# Tuning a minibinder against a Bacillota YigZ family protein

The target, a YigZ family protein from Bacillota (possibly a single domain of it): MYKSVLKDGSDEFIEKKSRFIGYGFKVQTEEEALEKIDNIKKIHRDATHNCSAYIIGEDKMIQRYNDDGEPSGTAGVPMLEVLKKEDLTDVCIVVTRYFGGILLGAGGLVRAYSKGAKIAIDSSVIVNMVEYEKLSINYDYTHHGTINNYLMNNNYKILREEFLESVTVEIHNKKDDKSLIDELMDITAGTVKIKKIKDEILPCKDGKIIYEN

The starting minibinder, 93 residues long: MKLIFNDALLKFLDEFDVDKEKFEELFEEQEEEADDIGDIFEVEFENESGDEVELTMMKLDDAILVFLETEDDMSGLYFYHNDDDEIEKVELA

Folding the sequences together gives this model.
């Protein structure tokens, strides 16, 4: 299990007449992060600075930042520290600044870029990436009402349903969680057939899988 | 956390005309109050020339980022530490 963001997002604020725009991106590789950064630099080529930071990999071994002409240490490092504090990976942030004519000083810059990073990840929706198994569950029609009721009461989403000689449903079960399997065995008196289709890593918030794209 | 006054740190302080012992006092006070990574502390004081200087400190994962700033100038240092909170290296930002 690791923390990341669900989607691309942006938000902005004004500080001492400078406009700061925070962008958050879900990325899986350094190449993807660099592409996102380059695209923002093209959109905002007239901006004073397009500062960036990213952390990539489950082990978080790739960590990079760029001050893009701000005083050394005042932008990219504060942005990277926001990612570290939230324990995020597979995330790229860009904070674009249009200078408004008033200098912020070192403390002002550090605070502004930290805020820019924070609003970027908040607008991208922080999630837990959790390991699941996609299971095929096959059972006799006599058990369908009880099994369907159990799945609904325990917040399992039925991903696929097939009605042939017997009922087959597909669901996600959290990896190493045996409570579902034990209950299905009890309901069917051991006749249920359960097969793993595949392993998946899914976004979760407040203990629930997010299925909307 | 114990400071090591190497050539880089001494040159940094000299550039802003900041007393070594005054800096150590301020650094240790702010470092003791820093609880979380990303915490930012600022304090204003007068240097040996009577000019106003701002000290900004930010707690990082393996370092403390420090800036000294006057009306005309700003410069930063990284104070790297090990897992035992011992300063190992001081480096210009």
């Amino acid at each position: 299990m690791y923390k990341s963001v669900l989607k691309d997002g942006s938000d902005e604020f004004i500080e001492k007449k400078s406009r700061f725009i925070g962008y958050g991106f879900k990325v899986q590789t350094e190449e993807e992060a660099l592409e996102k950064i380059d695209n923002i630099k093209k959109i905002h080529r007239d901006a004073t600075h397009n500062c960036s930071a990213y952390i990539i990999g489950e082990d978080k071994m790739i960590q990079r930042y760029n001050d893009d002409g701000e005083p050394s240490g005042t932008a990219g490092v504060p942005m990277l520290e926001v990612l570290k504090k939230e324990d995020l990976t597979d995330v790229c942030i860009v904070v674009t600044r249009y200078f408004g004519g008033i200098l912020l000083g070192a403390g002002g810059l550090v605070r502004a870029y930290s805020k820019g990073a924070k609003i970027a990840i908040d607008s991208s929706v922080i999630v837990n990436m959790v390991e699941y198994e996609k299971l095929s569950i096959n059972y006799d029609y006599t058990h369908h009402g009880t099994i369907n009721n159990y799945l609904m009461n325990n917040n399992y989403k039925i991903l696929r349903e097939e009605f042939l000689e017997s009922v087959t449903v597909e669901i996600h079960n959290k990896k190493d969680d045996k409570s579902l399997i034990d209950e299905l065995m009890d309901i069917t008196a051991g006749t249920v057939k359960i097969k793993k289709i595949k392993d998946e890593i899914l976004p979760c918030k407040d203990g629930k899988i997010i299925y909307e794209n | 956390m114990k400071l090591i006054f190497n050539d880089a740190l001494l040159k940094f302080l000299d550039e802003f005309d900041v007393d070594k012992e005054k800096f150590e006092e301020l650094f240790e006070e702010q470092e003791e109050e820093a609880d979380d990574i990303g915490d930012i502390f600022e304090v204003e004081f007068e240097n040996e020339s009577g000019d106003e200087v701002e000290l900004t400190m930010m707690k990082l994962d393996d370092a403390i980022l420090v800036f000294l700033e006057t009306e005309d100038d700003m410069s930063g240092l990284y104070f790297y530490h090990n897992d035992d909170d011992e300063i190992e290296k001081v480096e210009l930002a």

The site on the target combines a glycine-rich loop surface (P71 to T74, and G105) with helical residues: V77, P78, A106, G107 and V110, along with the charged E81, K84, K85 and R111. The binder meets it mainly with its strands, using I40, E42, T56, M58, L65, F67, E69 and M74, while L60 and D61 contribute from a loop.

All structures here are computed, and every effect on binding is a model's judgement of the interface rather than a measurement. The starting sequence is our first lead, and each design is made from and compared with the current lead.

## Design 1: M58S, F67Y, A93Y

This variant is predicted to bind far worse, and the model cannot place it with confidence. In the lead, M58 rests against the target's P78, E81 and V110, F67 covers target G73, T74 and A106, and A93 only grazes S72. Serine probably leaves a gap, and tyrosine at 67 may bury an unpaired hydroxyl, but the effects cannot be separated.

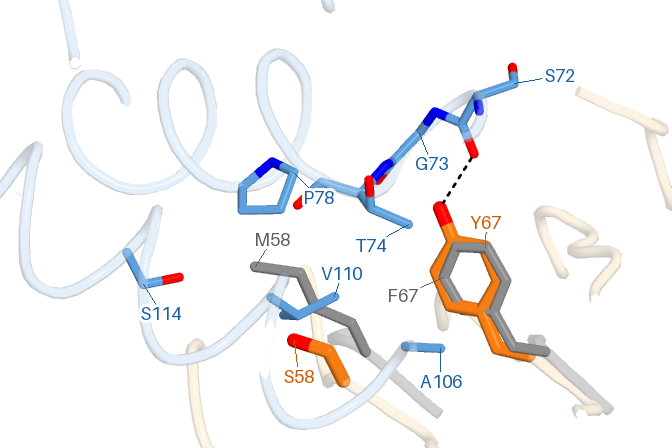
F67Y and M58S near target T74, P78, A106 and V110, with old side chains in gray, new ones in orange and target residues in blue. Each close-up shows one of several predicted models, with close polar atoms joined by dashes; the text counts only contacts that most of the models share.

## Design 2: L60E, F67M, E69L

The modelled interaction gets much weaker, with no reliable pose. The lead's L60 lies on target V77 and E81, where a glutamate would face a like charge. Methionine at 67 gives up the flat ring, and leucine cannot reproduce the hydrogen bond from E69 to the backbone of target A106. Any of these could contribute.

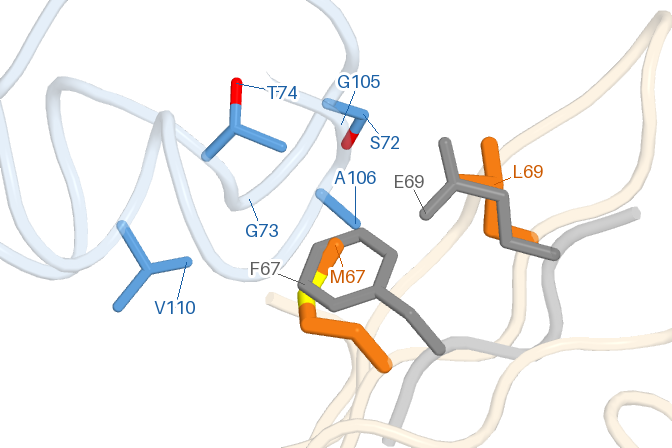
F67M and E69L beside target G73, T74, G105 and A106.

## Design 3: I40R, L65E, A93P

We expect a far weaker binder here, and its placement is uncertain. I40 packs against the target's V110 and R111, so arginine would bring one positive charge up to another. Glutamate replaces the binder leucine lying over target G73, a residue with no side chain to balance a charge. These seem likelier liabilities than the proline at the binder's C terminus.

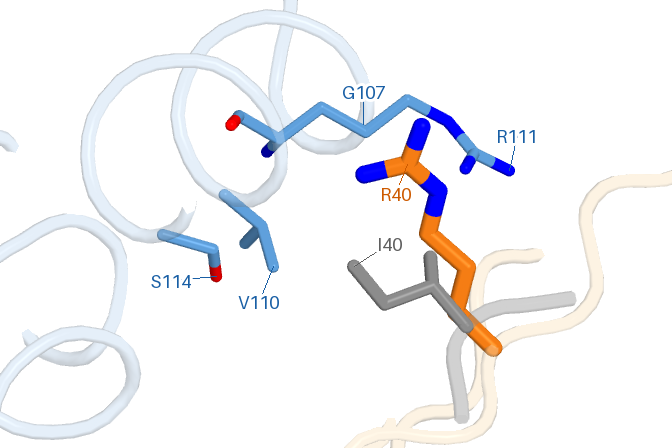
I40R near target V110 and R111, with the variant laid onto the earlier design's pose.

## Design 4: D36T, E69P, A93V

Together these substitutions are predicted to be very harmful, and no dependable complex emerges. D36 and A93 merely brush the target, at K85 and S72 respectively. That points suspicion at E69P, since proline removes the group that bonds to target A106 and, lacking an amide hydrogen, fits poorly in a strand.

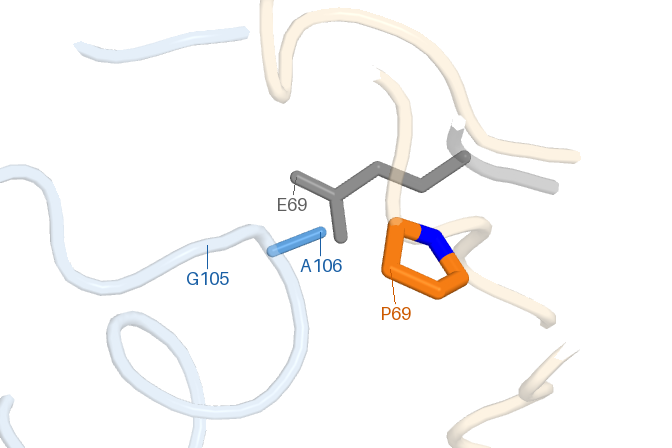
E69P next to target G105 and A106.

## Design 5: I40L, E69A

This pair is predicted to bind worse, though the setback is smaller than the earlier ones. L40 still packs on target V110 and R111, whereas A69 loses both the contact with G105 and the hydrogen bond to A106. The missing glutamate is the simplest explanation, although the change of shape at 40 may also matter.

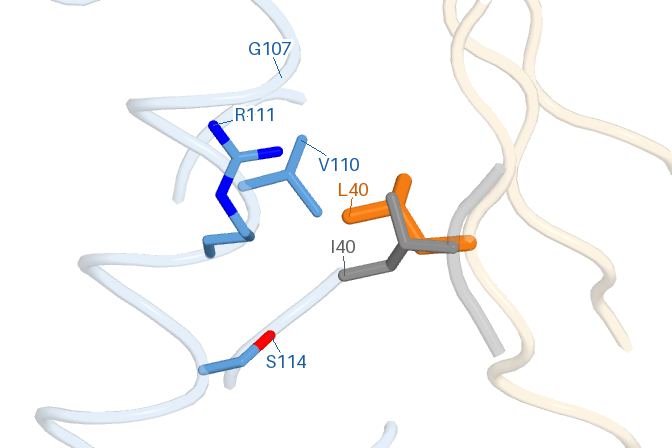
I40L with target G107, V110, R111 and S114.

## Design 6: I40V, D61I

The result is expected to be a stronger binder, and it becomes the current lead. V40 keeps the packing on target V110 and R111 and adds a backbone hydrogen bond to R111. I61 retains the backbone bond that D61 made to target E81, and now packs against E81 and K84. Removing an acid from beside E81 plausibly relieves repulsion, while isoleucine suits the aliphatic stems of these long side chains.

Elsewhere, binder I37 gains packing and a backbone bond with target K85, T56 picks up target A106, and L65 leaves target G73. The credit belongs to the pair.

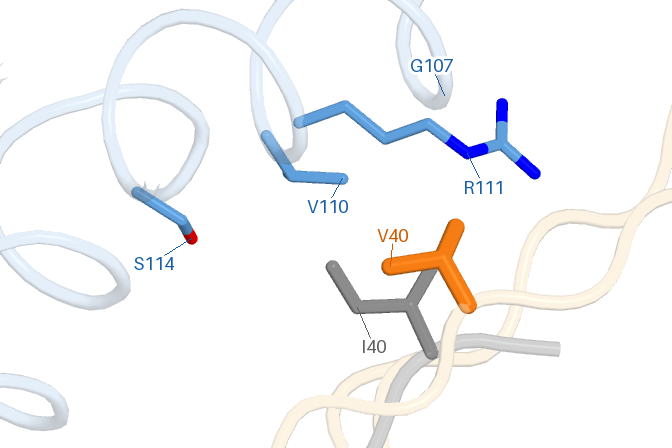
I40V with target G107, V110, R111 and S114.

## Design 7: I37P, A93P

With both prolines, the binder is predicted to bind more tightly, so they join the lead. P37 keeps the backbone hydrogen bond to target K85 but gives up the packing there. P93 keeps a backbone bond to target S72 and adds packing on G73. Both sit in loops, where proline may hold the backbone in a useful shape. A93P also appears in design 3, which suggests that the trouble there came from its companions.

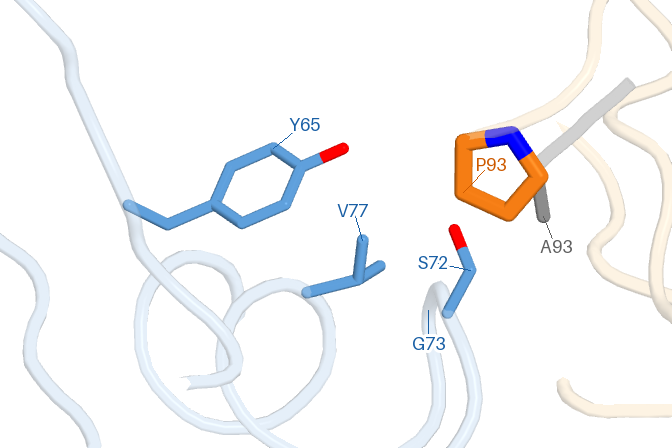
A93P near target Y65, S72, G73 and V77.

## Design 8: M58Q, L60K

Predicted binding drops sharply, and the binder finds no convincing position. In the lead, M58 covers target P78 and V110, and L60 covers V77 and E81. Lysine might look like a partner for E81, but both substitutions put polar ends over a largely nonpolar patch. Burying them probably costs more than any charge pairing returns.

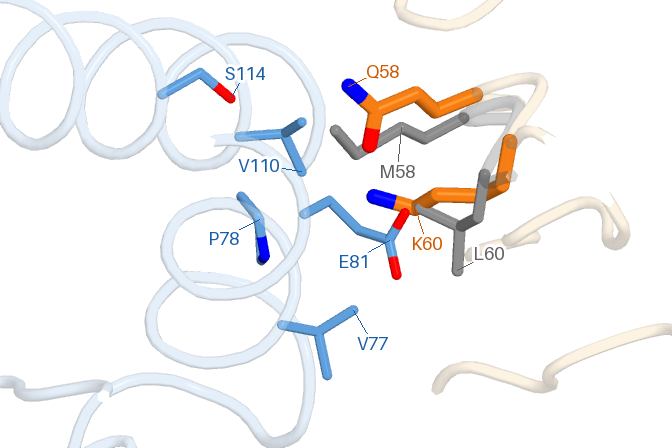
M58Q and L60K facing target V77, P78, E81 and V110.

## Design 9: I61Y, F67Y, E69I

This combination is predicted to bind much more weakly, and its pose cannot be trusted. Tyrosine at 61 is bulkier than the isoleucine lying against target E81, K84 and K85. F67Y again adds a hydroxyl to the ring over target G73, T74, A106 and V110, and E69I removes the hydrogen-bonding carboxylate. With these two recurring suspects present, we learn little about I61Y itself.

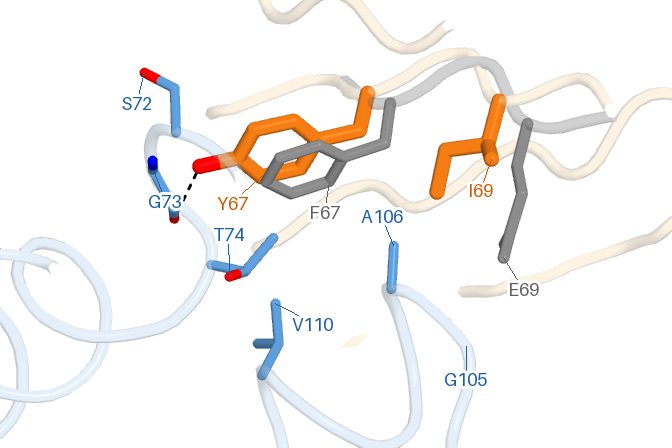
F67Y and E69I beside target G73, T74, G105, A106 and V110.

## Design 10: V40T, E42A, M74P

The model treats these substitutions as strongly harmful. T40 keeps only a glancing contact with target V110 and R111, and A42 cannot form the salt bridge that E42 makes with R111, so the hold on that arginine largely disappears. P74 still reaches target P71 and A106 but loses G105, and it may distort its strand. Binder P93 also stops packing on target G73.

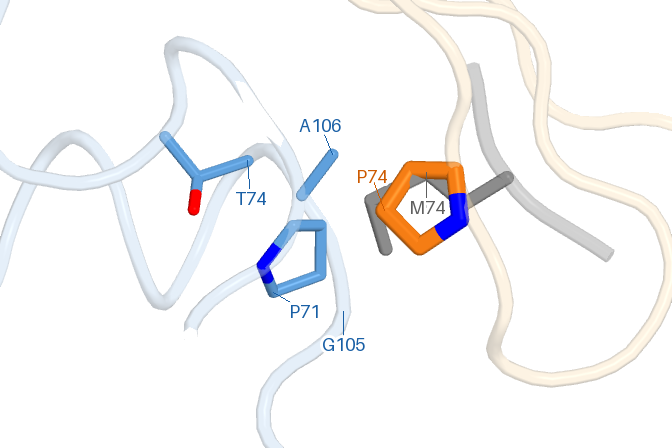
M74P near target P71, T74, G105 and A106.

## Design 11: M58I, M74T

The modelled interaction becomes far weaker. I58 keeps target V110 but loses P78, and threonine at 74 makes no steady contact where methionine touched target P71, G105 and A106. Binder V40 also loses its hold on V110 and R111. Isoleucine is nonpolar, so reach and shape may matter at 58 as well as hydrophobicity, though M74T could share the blame.

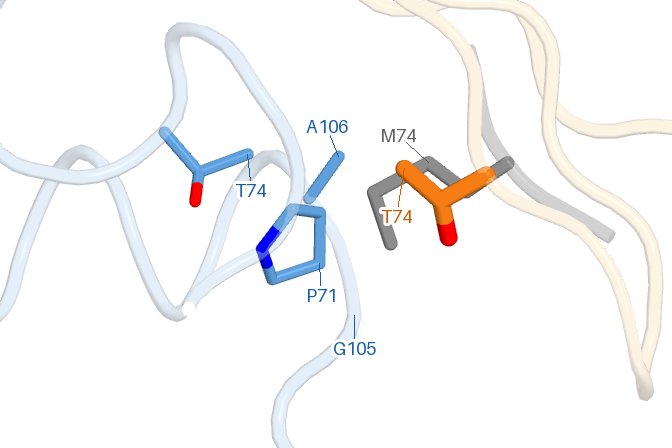
M74T near target P71, T74, G105 and A106.

## Design 12: M74K, Y78E

This design is expected to be a much weaker binder. K74 loses the methionine's contacts with target P71, G105 and A106, and E78 loses the tyrosine's packing on target V77. Binder P93 comes away from target S72 and G73, while E69 gains some packing on A106. Both new charges face nonpolar surface, which probably favors keeping them in solvent.

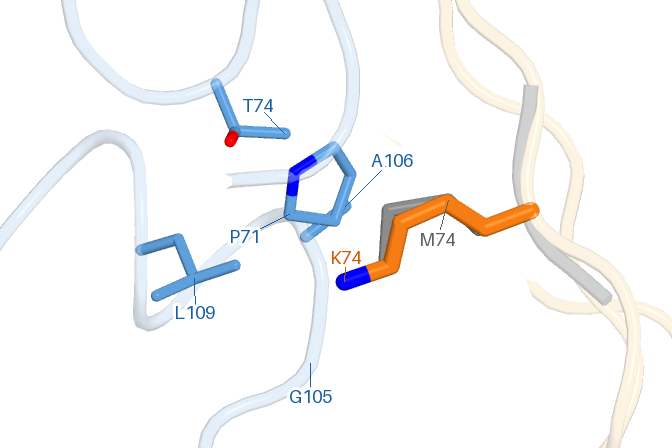
M74K with target P71, T74, G105, A106 and L109.

## Design 13: D14E, K20P

These substitutions are predicted to be harmless, leaving binding about the same. They lie in the binder's first and second helices and make no steady target contact before or after. Neither is carried forward.

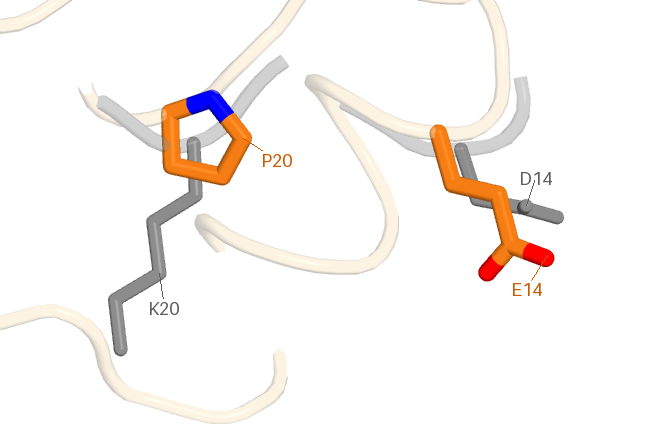
D14E and K20P, with no target residue close enough to be drawn.

## Design 14: L60M, M74I, Y78L

This trio is predicted to bind better and becomes the current lead. M60 packs on target V77 and E81 as leucine did. I74 holds target P71 and A106 but not G105, and L78 only skims V77. Binder E42 and M58 gain packing on target G107 and E81 respectively, while V40 loses V110 and I61 loses its packing on E81.

These exchanges do not clearly explain the gain. All three positions do stay hydrophobic, and isoleucine favors strands, which may help it at 74 where proline, threonine and lysine offer less nonpolar bulk or add a charge.

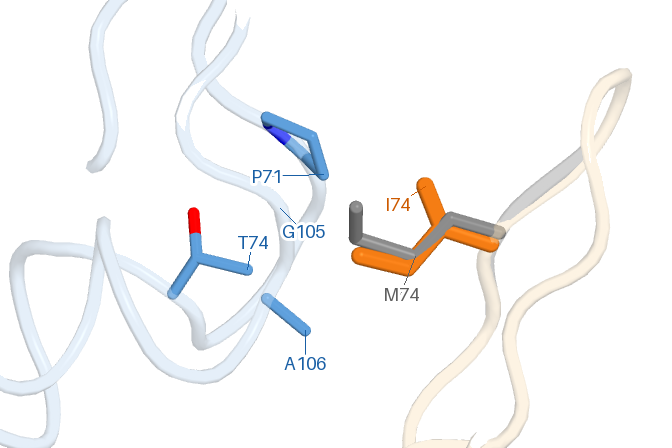
M74I near target P71, T74, G105 and A106.

## Design 15: D62L, E69R

Binding is predicted to be far worse, with no settled pose. D62 has only a marginal contact with target K84, so E69R is the likelier cause. It replaces the group bonding to the backbone of target A106 with a longer one of opposite charge. A106 lies at the start of a helix, where exposed backbone amides generally suit a carboxylate.

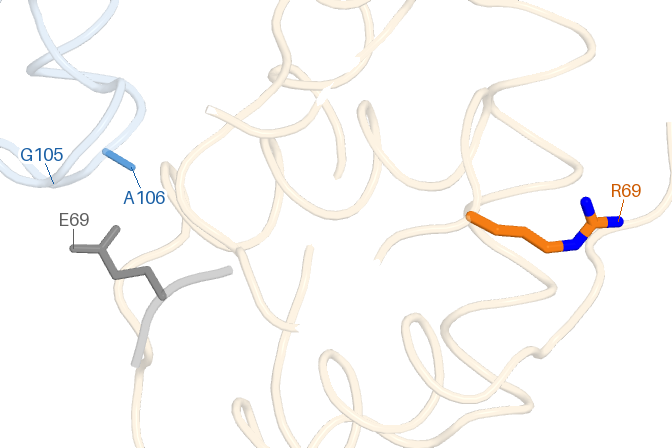
E69R by target G105 and A106, with the variant laid onto the earlier design's pose.

## Design 16: E42F, T56W

The two aromatics are predicted to be very harmful. F42 loses both the salt bridge to target R111 and the packing on G107, and W56 sits on G107 where threonine touched A106. Binder V40 lets go of R111, and M58 of target P78. New packing by binder I61, I74 and L78, on target E81, G105 and V77 respectively, does not compensate. The lost charge pair and crowding by tryptophan are both plausible causes.

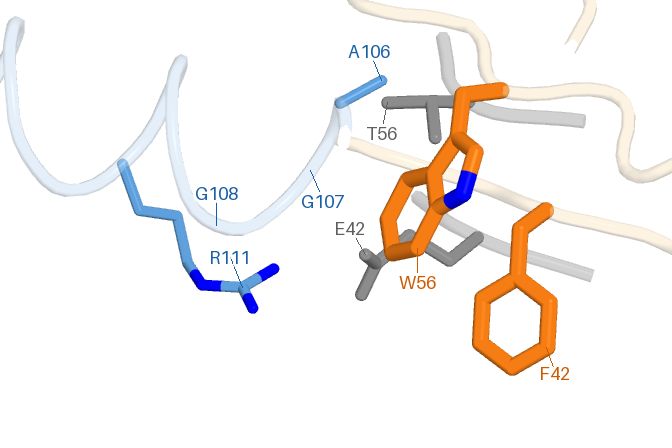
T56W and E42F beside target A106, G107, G108 and R111.

## What this target wants from a binder

The best design overall is design 14: MKLIFNDALLKFLDEFDVDKEKFEELFEEQEEEADDPGDVFEVEFENESGDEVELTMMKMIDAILVFLETEDDISGLLFYHNDDDEIEKVELP

It carries I37P, I40V, L60M, D61I, M74I, Y78L and A93P. It is predicted to bind far better than the starting sequence, and its interface is modelled with confidence.

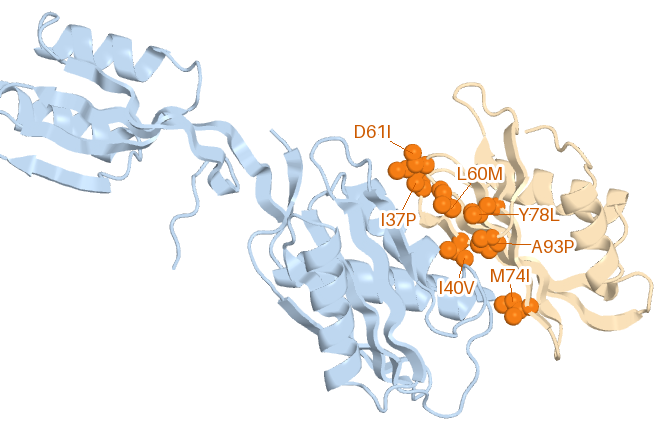
The final complex, with the target in pale blue, the binder in pale orange and side chains that differ from the start as orange spheres.

Because the substitutions came in groups, these preferences are inferences. The predictions favor a hydrophobic center on the binder: M58 over target P78 and V110, methionine or leucine at 60 over V77, L65 also on V77, F67 across the glycine-rich surface, and isoleucine or methionine at 74 against P71 and A106.

They also favor two binder glutamates, E42 pairing with target R111 and E69 bonding to the backbone of A106. Every design that replaces either is predicted to bind worse. Around these, the model prefers a compact V40 by target R111, a small T56 by A106, a nonpolar I61 beside E81 and K84, and loop prolines at 37 and 93, whose backbones bond to target K85 and S72.

The predictions argue against polar or charged side chains at binder positions 40, 58, 60, 65 and 74, a charge at 78, and proline in the strands at 69 or 74. Tyrosine or methionine in place of F67, isoleucine at 58 and tryptophan at 56 likewise appear only in designs expected to bind much more weakly.